The starting design was an antibody Fv set against S-adenosylmethionine tRNA ribosyltransferase from Alphaproteobacteria, possibly just one domain of that protein.

Target sequence: MTEAKDLRGQLRAEILALTAARGPGKSICPSEAARAVRPEDWNRFMTETRRVAVQMAEAGEIEILRKGKPIAPDEVRGVIRLRRPVTGL

Starting design: VH: QITLKESGPTLVKPTQTLTLTCTVSGFSLTRNNVNWIRQPPGKALEWLGVINVRGLTAYNAAFMSRLTITKDNSKNQVVLTMNNMDPVDTATYYCARTAPNSYSDRFDYWGQGTLVTVSS VL: DIQMTQSPSSLSASVGDRVTITCKASQDIRFDVAWYQQKPGKAPKLLIYQANDLETGVPDRFSGSGYGTDFTFTISSLQPEDIATYFCQQTYRKPFTFGQGTKLEIK

Computed backbone of the complex, before any changes:
């Protein structure tokens, strides 16, 4: 229980750090966050990583892209990328 | 003090469009998601949809064809529009805030609810 | 859609009793369950989230447990003010769905 909740928090923190480090207008693959948190078995956590990304996008913390275009969090499927949101009021 | 309050008509005729307004206070719609949930008399709660901080929406597929959620951040208002009302849509309608932690889609504050009766 | 099935649908207990309510998800939802209290004529009040995390300001006689599909909500020592209907909600995926509720009465 606690370990699963810790993982979710670690994935969020890593997605924030990686998208910030990548810089404006550029994106990351979700696997970059999973690999940073779980280097030995990151493949096993890709579903959770994508799920965390969806939750973060719903909260406005990141944008999810498909084929270079922002998509709604409930439209997530296939190959996606993550980036920091466009700054705005 | 965080509050949400639903307002709008309490009696609607079949086929008419329902419009409800959720007015929020004590938090910003630019930092918080707001949901609409309803409770038919004596039945379980039904989640209708959500509007997020960026104005993007997600709807329950069962209502998707006739449901629209919009907001005005500066007026602290979230608006539910539901077309083609039917007597089975009679319920208490709530707006509720998603707790400000994107890891749990739990609803930490709710409005008092408004009963909408759909009857000839 | 994920169905949430609660049991029992009603129960009656005495002040000081330990009360247990269960909720079963139709598929694995990890720890993504919340529990609410709803008093007659009032909006629901969040008590527990993420299976076992206590919402701020909620007395610690309320607790939750479970992982996967089977979840338990417990009141360790029932108080008079705990008369309400209690229900679970899965927070795992949209559409979010709720249990049908357990009506708790005090004898």
């Amino acid at each position: 229980m606690t370990e699963a909740k810790d993982l979710r928090g670690q994935l969020r923190a890593e997605i924030l750090a990686l998208t910030a480090a990548r810089g404006p207008g550029k994106s990351i693959c979700p696997s970059e966050a999973a690999r940073a948190v779980r280097p030995e078995d990151w493949n096993r956590f890709m579903t959770e990583t994508r799920r965390v990304a969806v939750q973060m996008a719903e909260a406005g913390e990141i944008e999810i892209l498909r084929k270079g275009k922002p998509i709604a969090p409930d439209e997530v499927r296939g190959v996606i990328r993550l980036r920091r949101p466009v700054t705005g009021l | 003090q965080i509050t949400l309050k639903e307002s709008g008509p309490t009696l609607v005729k079949p086929t008419q469009t329902l419009t409800l307004t959720c007015t929020v206070s004590g938090f910003s719609l630019t930092r918080n998601n707001v949901n609409w949930i309803r409770q038919p008399p004596g039945k379980a709660l039904e989640w209708l949809g959500v509007i997020n901080v960026r104005g993007l929406t997600a709807y329950n597929a069962a209502f998707m064809s006739r449901l629209t959620i919009t907001k005005d951040n500066s007026k602290n208002q979230v608006v539910l529009t539901m077309n083609n009302m039917d007597p089975v849509d009679t319920a208490t309608y709530y707006c509720a805030r998603t707790a400000p932690n994107s890891y749990s889609d739990r609803f930490d504050y709710w409005g008092q609810g408004t009963l909408v009766t759909v009857s000839s | 859609d994920i169905q949430m099935t609660q049991s029992p649908s009603s129960l009656s207990a005495s002040v000081g009793d330990r009360v247990t309510i269960t909720c079963k998800a139709s598929q694995d939802i990890r720890f993504d369950v919340a529990w609410y209290q709803q008093k007659p004529g009032k909006a629901p009040k969040l008590l527990i989230y993420q299976a076992n995390d206590l919402e701020t300001g909620v007395p610690d006689r309320f607790s939750g447990s479970g992982y996967g599909t089977d979840f338990t909500f417990t009141i360790s020592s029932l108080q008079p003010e705990d008369i309400a209907t209690y229900f679970c909600q899965q927070t795992y995926r949209k559409p979010f769905t709720f249990g049908q509720g357990t009506k708790l009465e005090i004898k």

All structures and binding effects described here were computed, not measured. Binder residues are marked HC (heavy chain) or LC (light chain) and numbered sequentially along each chain; unmarked residues belong to the target.

The light chain faced a basic surface. LC Asp32 formed salt bridges with Arg8 and Arg51, LC Asp53 paired with Lys5, and LC Phe31 lay across Met1, Ala4, Lys5 and Arg8. Nearby, HC Tyr103 rested against Arg8 and Arg12. The other side of the site was acidic: LC Lys94 paired with Glu58, HC Arg54 paired with Glu63, and HC Ala58 touched Asp74.

Each candidate was built from and compared with the template, meaning the best design up to that point.

## Candidate 1: HC 53 and 56, LC 31 and 32

With isoleucine in place of HC Val53, aspartate in place of HC Leu56, leucine in place of LC Phe31 and asparagine in place of LC Asp32, this candidate was predicted to bind far worse. No reliable pose emerged. The two HC residues had only grazed the target, so the likelier causes were losing the aromatic ring over Met1 and the charge facing Arg8 and Arg51.

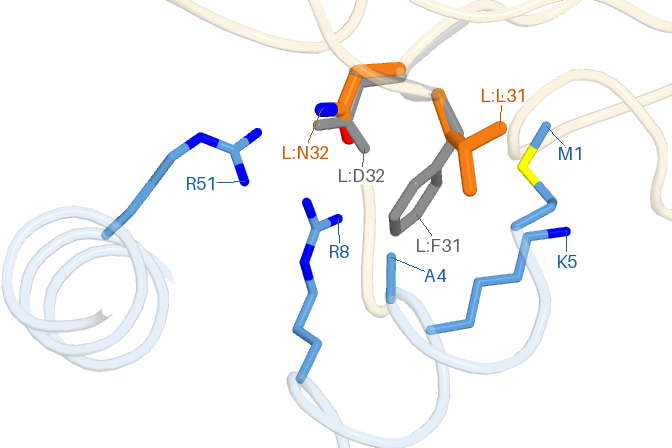
Leucine at LC 31 and asparagine at LC 32, overlaid on the template's pose near Met1, Arg8 and Arg51, with old side chains gray, new ones orange and target residues blue. Here and below, any dashes link polar atoms that lie close in one sampled model; the description keeps to bonds found in a majority of the models.

## Candidate 2: HC 103, LC 53

Glutamine in place of HC Tyr103, with tryptophan in place of LC Asp53, came out far behind in the prediction. The binder could not be placed with confidence. It had given up both the ring against Arg8 and Arg12 and the carboxylate paired with Lys5, and either loss may have mattered.

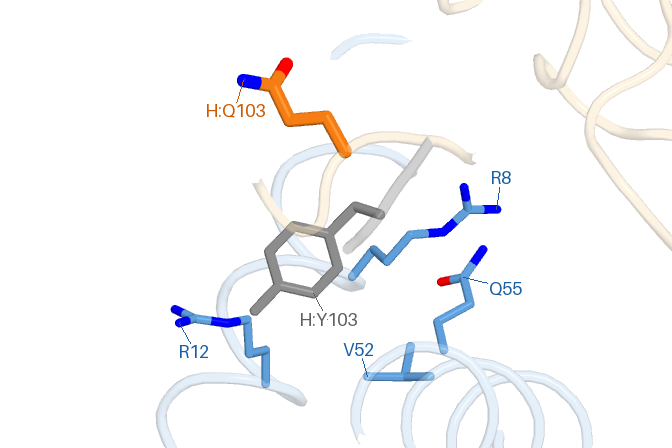
Glutamine at HC 103, overlaid on the template's pose near Arg8 and Arg12.

## Candidate 3: LC 32

Tyrosine in place of LC Asp32 was predicted to bind far worse. The new pose was uncertain, but the aspartate had bridged Arg8 and Arg51. A compact anion probably suited those two arginines much better than a bulky neutral ring.

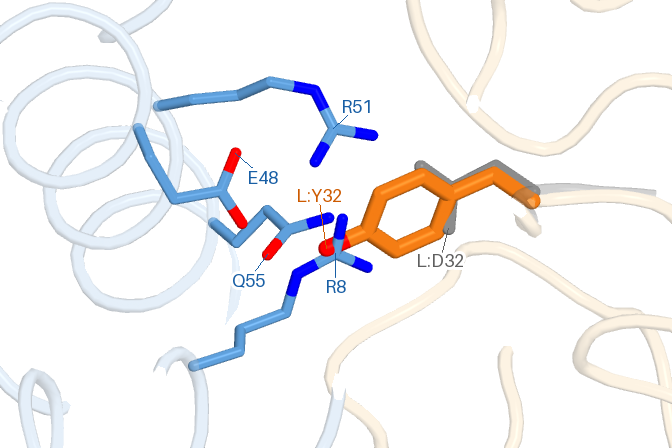
Tyrosine at LC 32, overlaid on the template's pose near Arg8 and Arg51.

## Candidate 4: LC 51

Phenylalanine in place of LC Ala51 came out behind in the prediction. Alanine's methyl group had sat against Met1. A ring may have crowded that spot, although the modelled pose was too doubtful to show it.

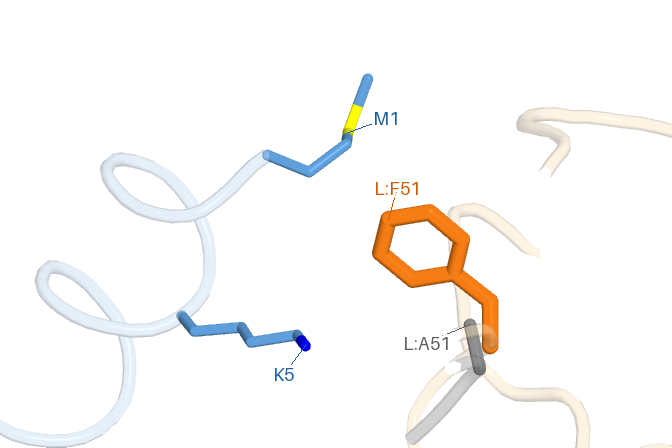
Phenylalanine at LC 51, with Met1 and Lys5.

## Candidate 5: HC 33 and 54, LC 31 and 32

A candidate with methionine in place of HC Asn33, histidine in place of HC Arg54, and glutamate in place of both LC Phe31 and LC Asp32 was predicted to bind far worse. It had no trustworthy pose. The original residues had supplied a hydrogen bond to the Glu58 backbone, packing around Met1, and salt bridges to Glu63, Arg8 and Arg51. With so much altered, no single replacement could be blamed.

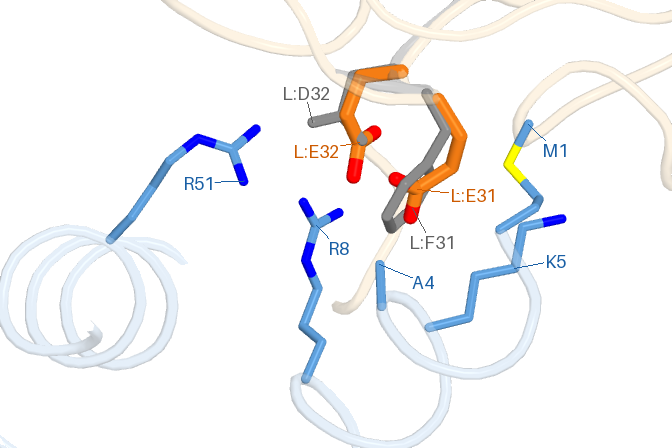
Glutamates at LC 31 and 32, overlaid on the template's pose near Lys5, Arg8 and Arg51.

## Candidate 6: HC 56 and 57

Isoleucine in place of HC Leu56, with arginine in place of HC Thr57, came out about level in the prediction. Isoleucine settled against Ala72, which leucine had only brushed, while arginine found no lasting partner. LC Asp32 lost its salt bridge to Arg51, perhaps cancelling the added packing. The starting design remained the template.

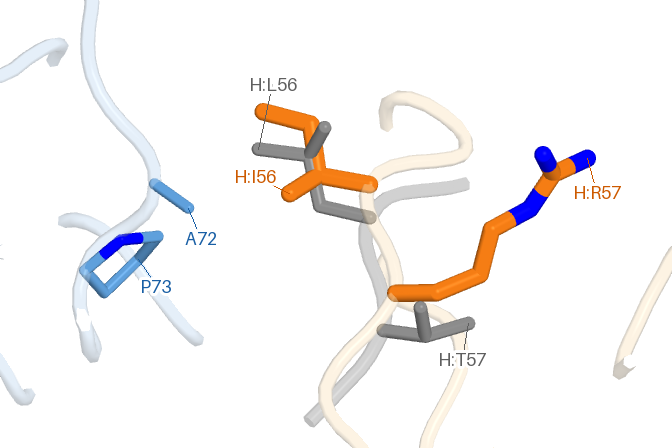
Isoleucine at HC 56 and arginine at HC 57, with Ala72 and Pro73.

## Candidate 7: HC 52 and 58

With phenylalanine in place of HC Asn52 and asparagine in place of HC Ala58, the design was predicted to bind better. The ring packed against Glu58, previously scarcely touched from this position; even a charged side chain offers methylene groups for packing. HC Asn58 hydrogen-bonded to Asp74, which alanine's methyl could not do. Either replacement may have helped, and both entered the template.

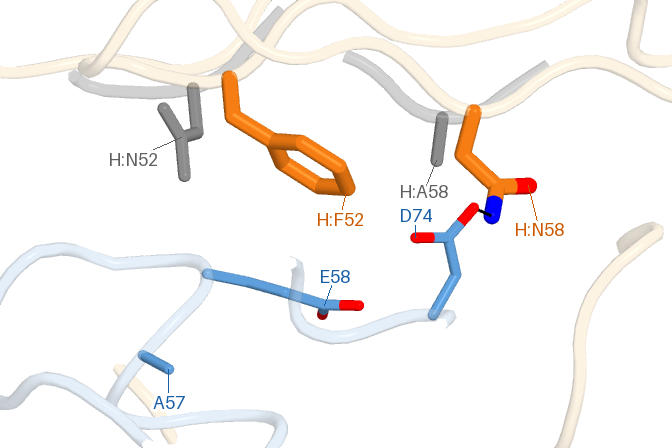
Phenylalanine at HC 52 and asparagine at HC 58, with Glu58 and Asp74.

## Candidate 8: HC 103, LC 32

Arginine in place of HC Tyr103, with tyrosine in place of LC Asp32, came out behind in the prediction. HC Arg103 made backbone hydrogen bonds with Arg8 and Gln55 but brought positive charge close to Arg8 and Arg12. LC Tyr32 traded the salt bridges to Arg8 and Arg51 for packing and hydrogen bonds. Despite new contacts elsewhere, the shift toward positive charge probably suited this basic patch poorly.

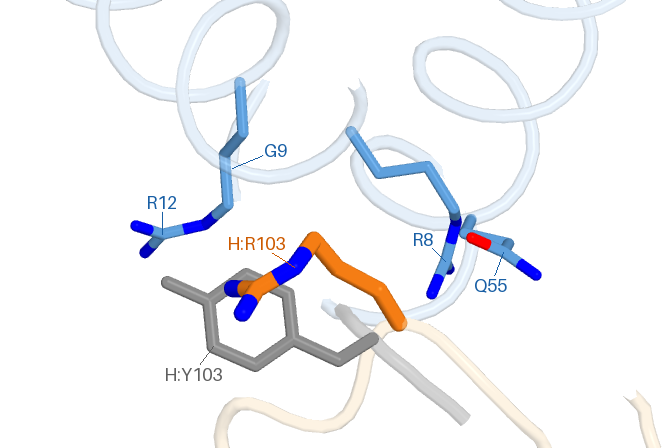
Arginine at HC 103, with Arg8, Arg12 and Gln55.

## Candidate 9: HC 52

Serine in place of HC Phe52 was predicted to bind worse. The small side chain hardly reached Glu58, and hydrogen bonds between HC Asn58 and Asp74 and between HC Tyr103 and Arg8 disappeared. This suggested that nonpolar bulk here also steadied other contacts.

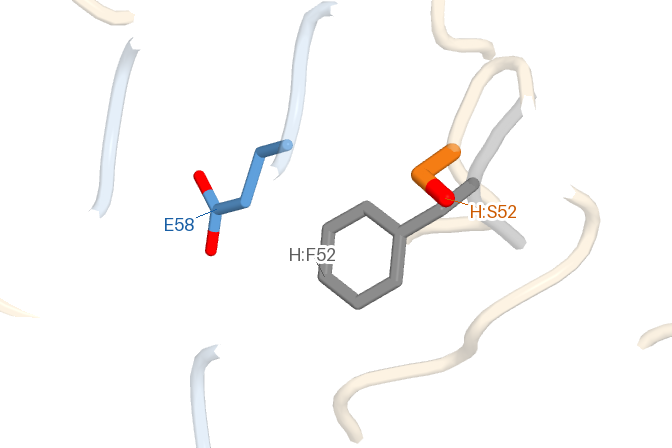
Serine at HC 52, with Glu58.

## Candidate 10: LC 50

Aspartate in place of LC Gln50 left predicted binding about the same. The backbone hydrogen bond with Lys5 persisted, but the new charge gained no salt bridge, and HC Tyr103 lost its hydrogen bond to Arg12. The template kept glutamine.

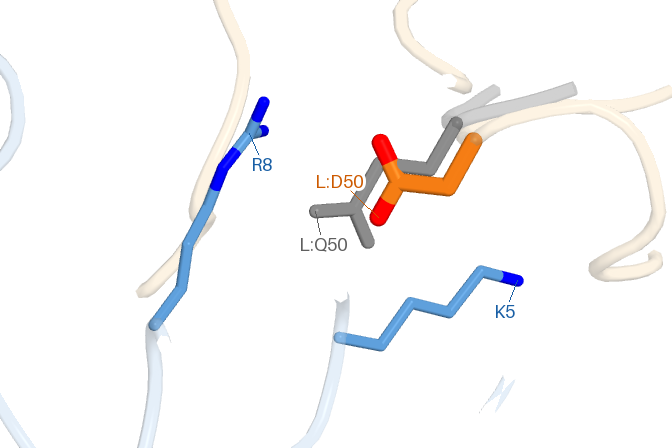
Aspartate at LC 50, with Lys5 and Arg8.

## Candidate 11: LC 51 and 94

The pairing of isoleucine in place of LC Ala51 and arginine in place of LC Lys94 came out behind in the prediction. Isoleucine still touched Met1 and arginine still paired with Glu58, but LC Phe31 lost its contact with Met1. Crowding at LC 51 would fit candidate 4 as well, although the arginine could have contributed.

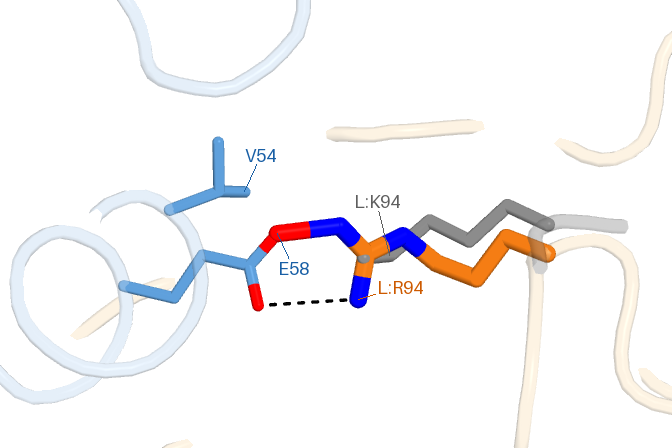
Arginine at LC 94, with Val54 and Glu58.

## Candidate 12: HC 103

Leucine in place of HC Tyr103 came out ahead in the prediction. Tyrosine's hydrogen bonds with Arg8 and Arg12 gave way to packing against Arg8, Arg12 and Gln55, plus a backbone hydrogen bond with Gln55. The position seemed to reward a nonpolar fit against the carbon stems of these side chains, consistent with the setbacks of the candidates carrying glutamine or arginine here. Leucine was carried forward.

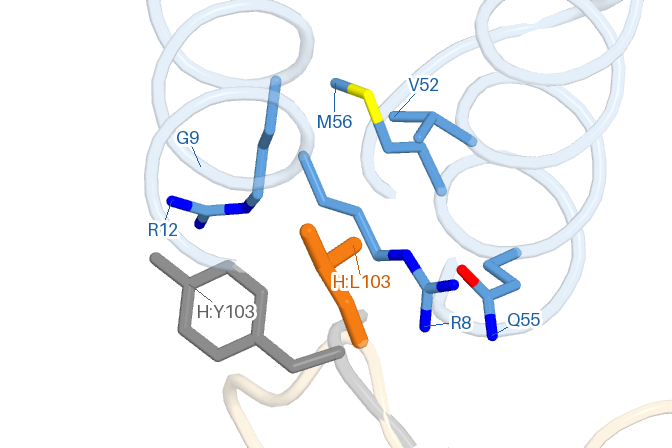
Leucine at HC 103, with Arg8, Arg12 and Gln55.

## Candidate 13: HC 56

Tyrosine in place of HC Leu56 was predicted to bind better. Leucine by then rested on Ala72, whereas tyrosine covered Pro73 too. Aromatic rings often stack well on proline, which may explain a gain that the isoleucine candidate had not shown. Tyrosine joined the template.

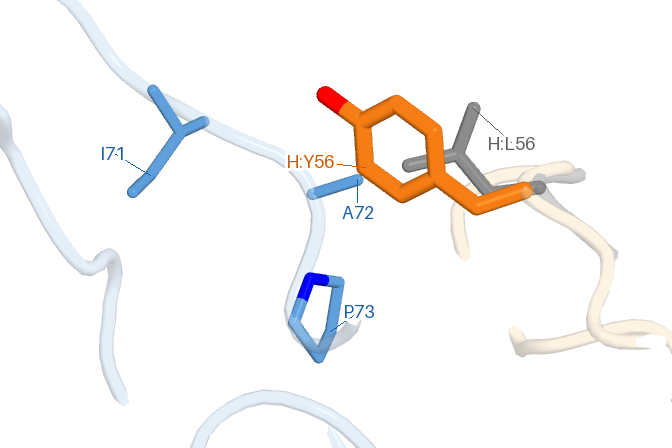
Tyrosine at HC 56, with Ala72 and Pro73.

## Candidate 14: HC 33, LC 31

With histidine in place of HC Asn33 and isoleucine in place of LC Phe31, the candidate came out behind in the prediction. Histidine touched Glu58 without asparagine's hydrogen bond to its backbone, and isoleucine kept Met1 and Lys5 but lost Ala4 and Arg8. HC Asn58 also lost its bond to Asp74. New packing between HC Val53 and Ala59 apparently did not compensate.

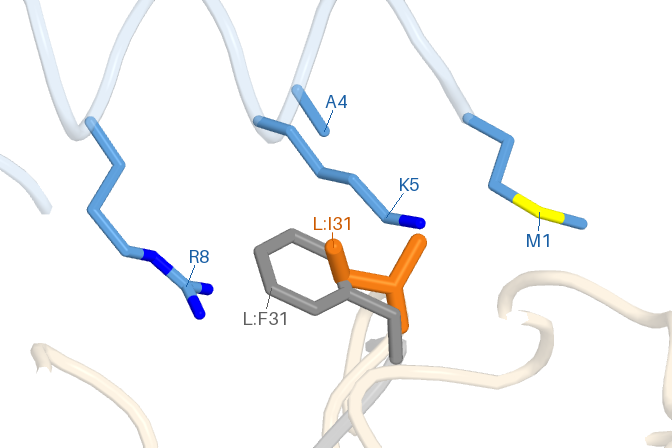
Isoleucine at LC 31, with Met1, Ala4, Lys5 and Arg8.

## Candidate 15: HC 54, LC 32

Glutamine in place of both HC Arg54 and LC Asp32 was predicted to bind worse. HC Gln54 exchanged the Glu63 salt bridge for a hydrogen bond to the Ala57 backbone. LC Gln32 lost both salt bridges and merely grazed Arg8, while LC Arg93 came close to the like-charged Arg51. Hydrogen bonds gained elsewhere seemed a poor substitute for the charge pairs.

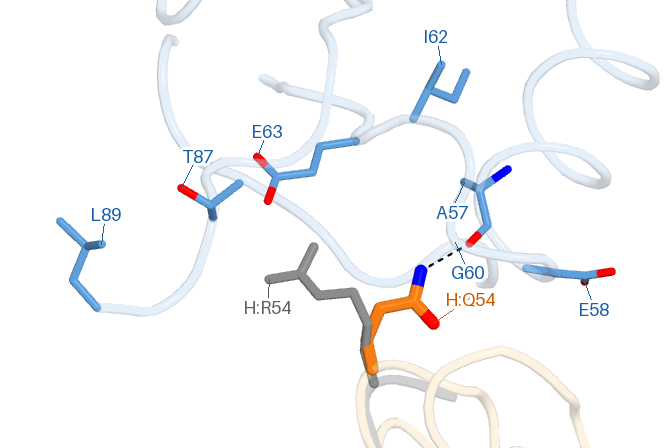
Glutamine at HC 54, with Ala57 and Glu63.

## Candidate 16: HC 52, LC 30

Tryptophan in place of HC Phe52, with leucine in place of LC Arg30, came out behind in the prediction. Tryptophan reached Ala57 and Pro73 as well as Glu58, but HC Leu103 lost its packing against Gln55. LC 30 stayed at the fringe of the interface. The larger ring may have shifted the fit, though its effect was not isolated.

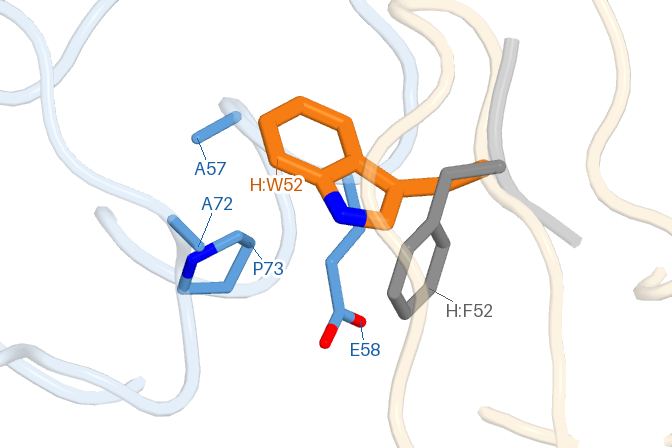
Tryptophan at HC 52, with Ala57, Glu58 and Pro73.

## Candidate 17: HC 52, 54, 58 and 105

With leucine in place of HC Phe52, lysine in place of HC Arg54, alanine in place of HC Asn58 and serine in place of HC Asp105, this candidate was predicted to bind better. Leucine added Pro73 to the Glu58 contact, lysine kept the Glu63 salt bridge, and alanine touched Asp74 without the hydrogen bond. Serine only brushed Gln55 but removed a negative charge near Glu58. Less repulsion and broader packing were both plausible reasons, and all four replacements entered the template.

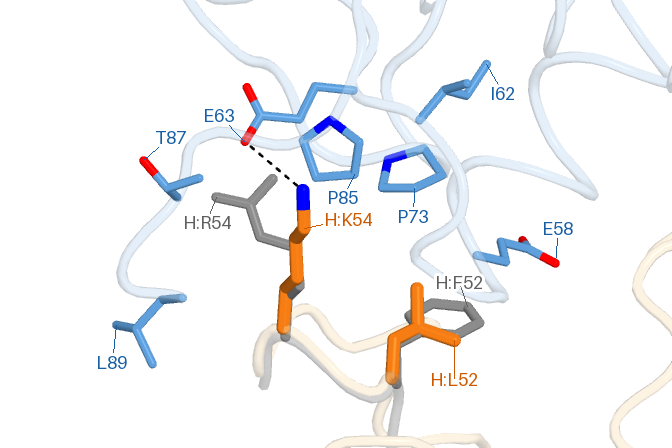
Lysine at HC 54 and leucine at HC 52, with Glu58, Glu63 and Pro73.

## Candidate 18: HC 102

Threonine in place of HC Ser102 came out roughly even in the prediction. Serine had held no stable contact, whereas threonine hydrogen-bonded to Arg12 and Glu61 and lay against Ala59 and Glu61. The contacts did not explain the lack of gain, and serine stayed.

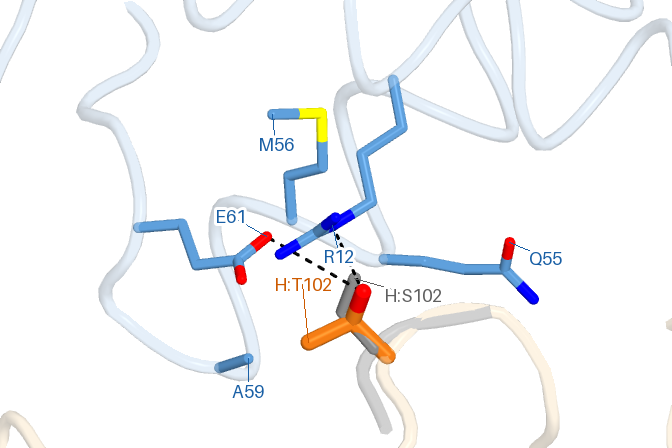
Threonine at HC 102, with Arg12, Ala59 and Glu61.

## The design and its site

Candidate 17 was the best overall and was predicted to bind far better than the starting design. It differed from the start by HC Leu52, HC Lys54, HC Tyr56, HC Leu103 and HC Ser105.

Final design: VH: QITLKESGPTLVKPTQTLTLTCTVSGFSLTRNNVNWIRQPPGKALEWLGVILVKGYTAYNAAFMSRLTITKDNSKNQVVLTMNNMDPVDTATYYCARTAPNSLSSRFDYWGQGTLVTVSS VL: DIQMTQSPSSLSASVGDRVTITCKASQDIRFDVAWYQQKPGKAPKLLIYQANDLETGVPDRFSGSGYGTDFTFTISSLQPEDIATYFCQQTYRKPFTFGQGTKLEIK

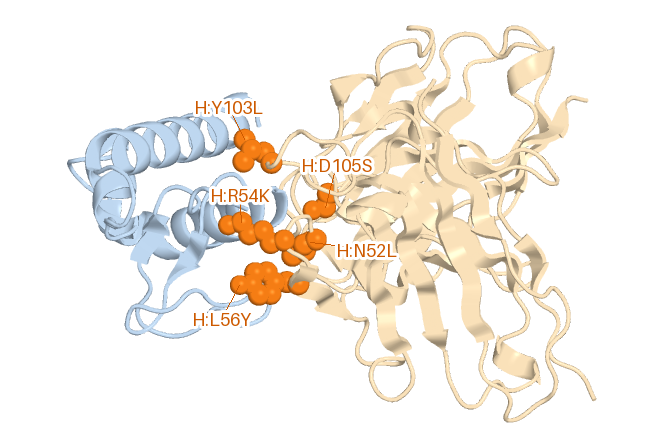
The whole final complex, with the target pale blue, the binder pale orange and side chains that differ from the start as orange spheres.

On the target's basic side, the predictions favored the original light chain: a short acid at LC 32 between Arg8 and Arg51, an acid at LC 53 for Lys5, an aromatic ring at LC 31 and a small residue at LC 51 beside Met1. Of these, only LC 32 and LC 51 were tested singly. LC Asn52 and LC Tyr67 also covered Met1, and LC Tyr92 lay against Arg51.

On the acidic side, the favored design kept positive charges at HC 54 for Glu63 and LC 94 for Glu58, a hydrogen-bonding asparagine at HC 33 and a neutral residue at HC 105, all judged only from combined replacements. For packing, the predictions favored leucine at HC 103 against Arg8 and Arg12, tyrosine at HC 56 over Ala72 and Pro73, and leucine or phenylalanine at HC 52 against Glu58.

The predictions argued against neutralizing salt bridges, adding positive charge beside the target's arginines, enlarging LC 51, or shrinking HC 52 to a small polar residue.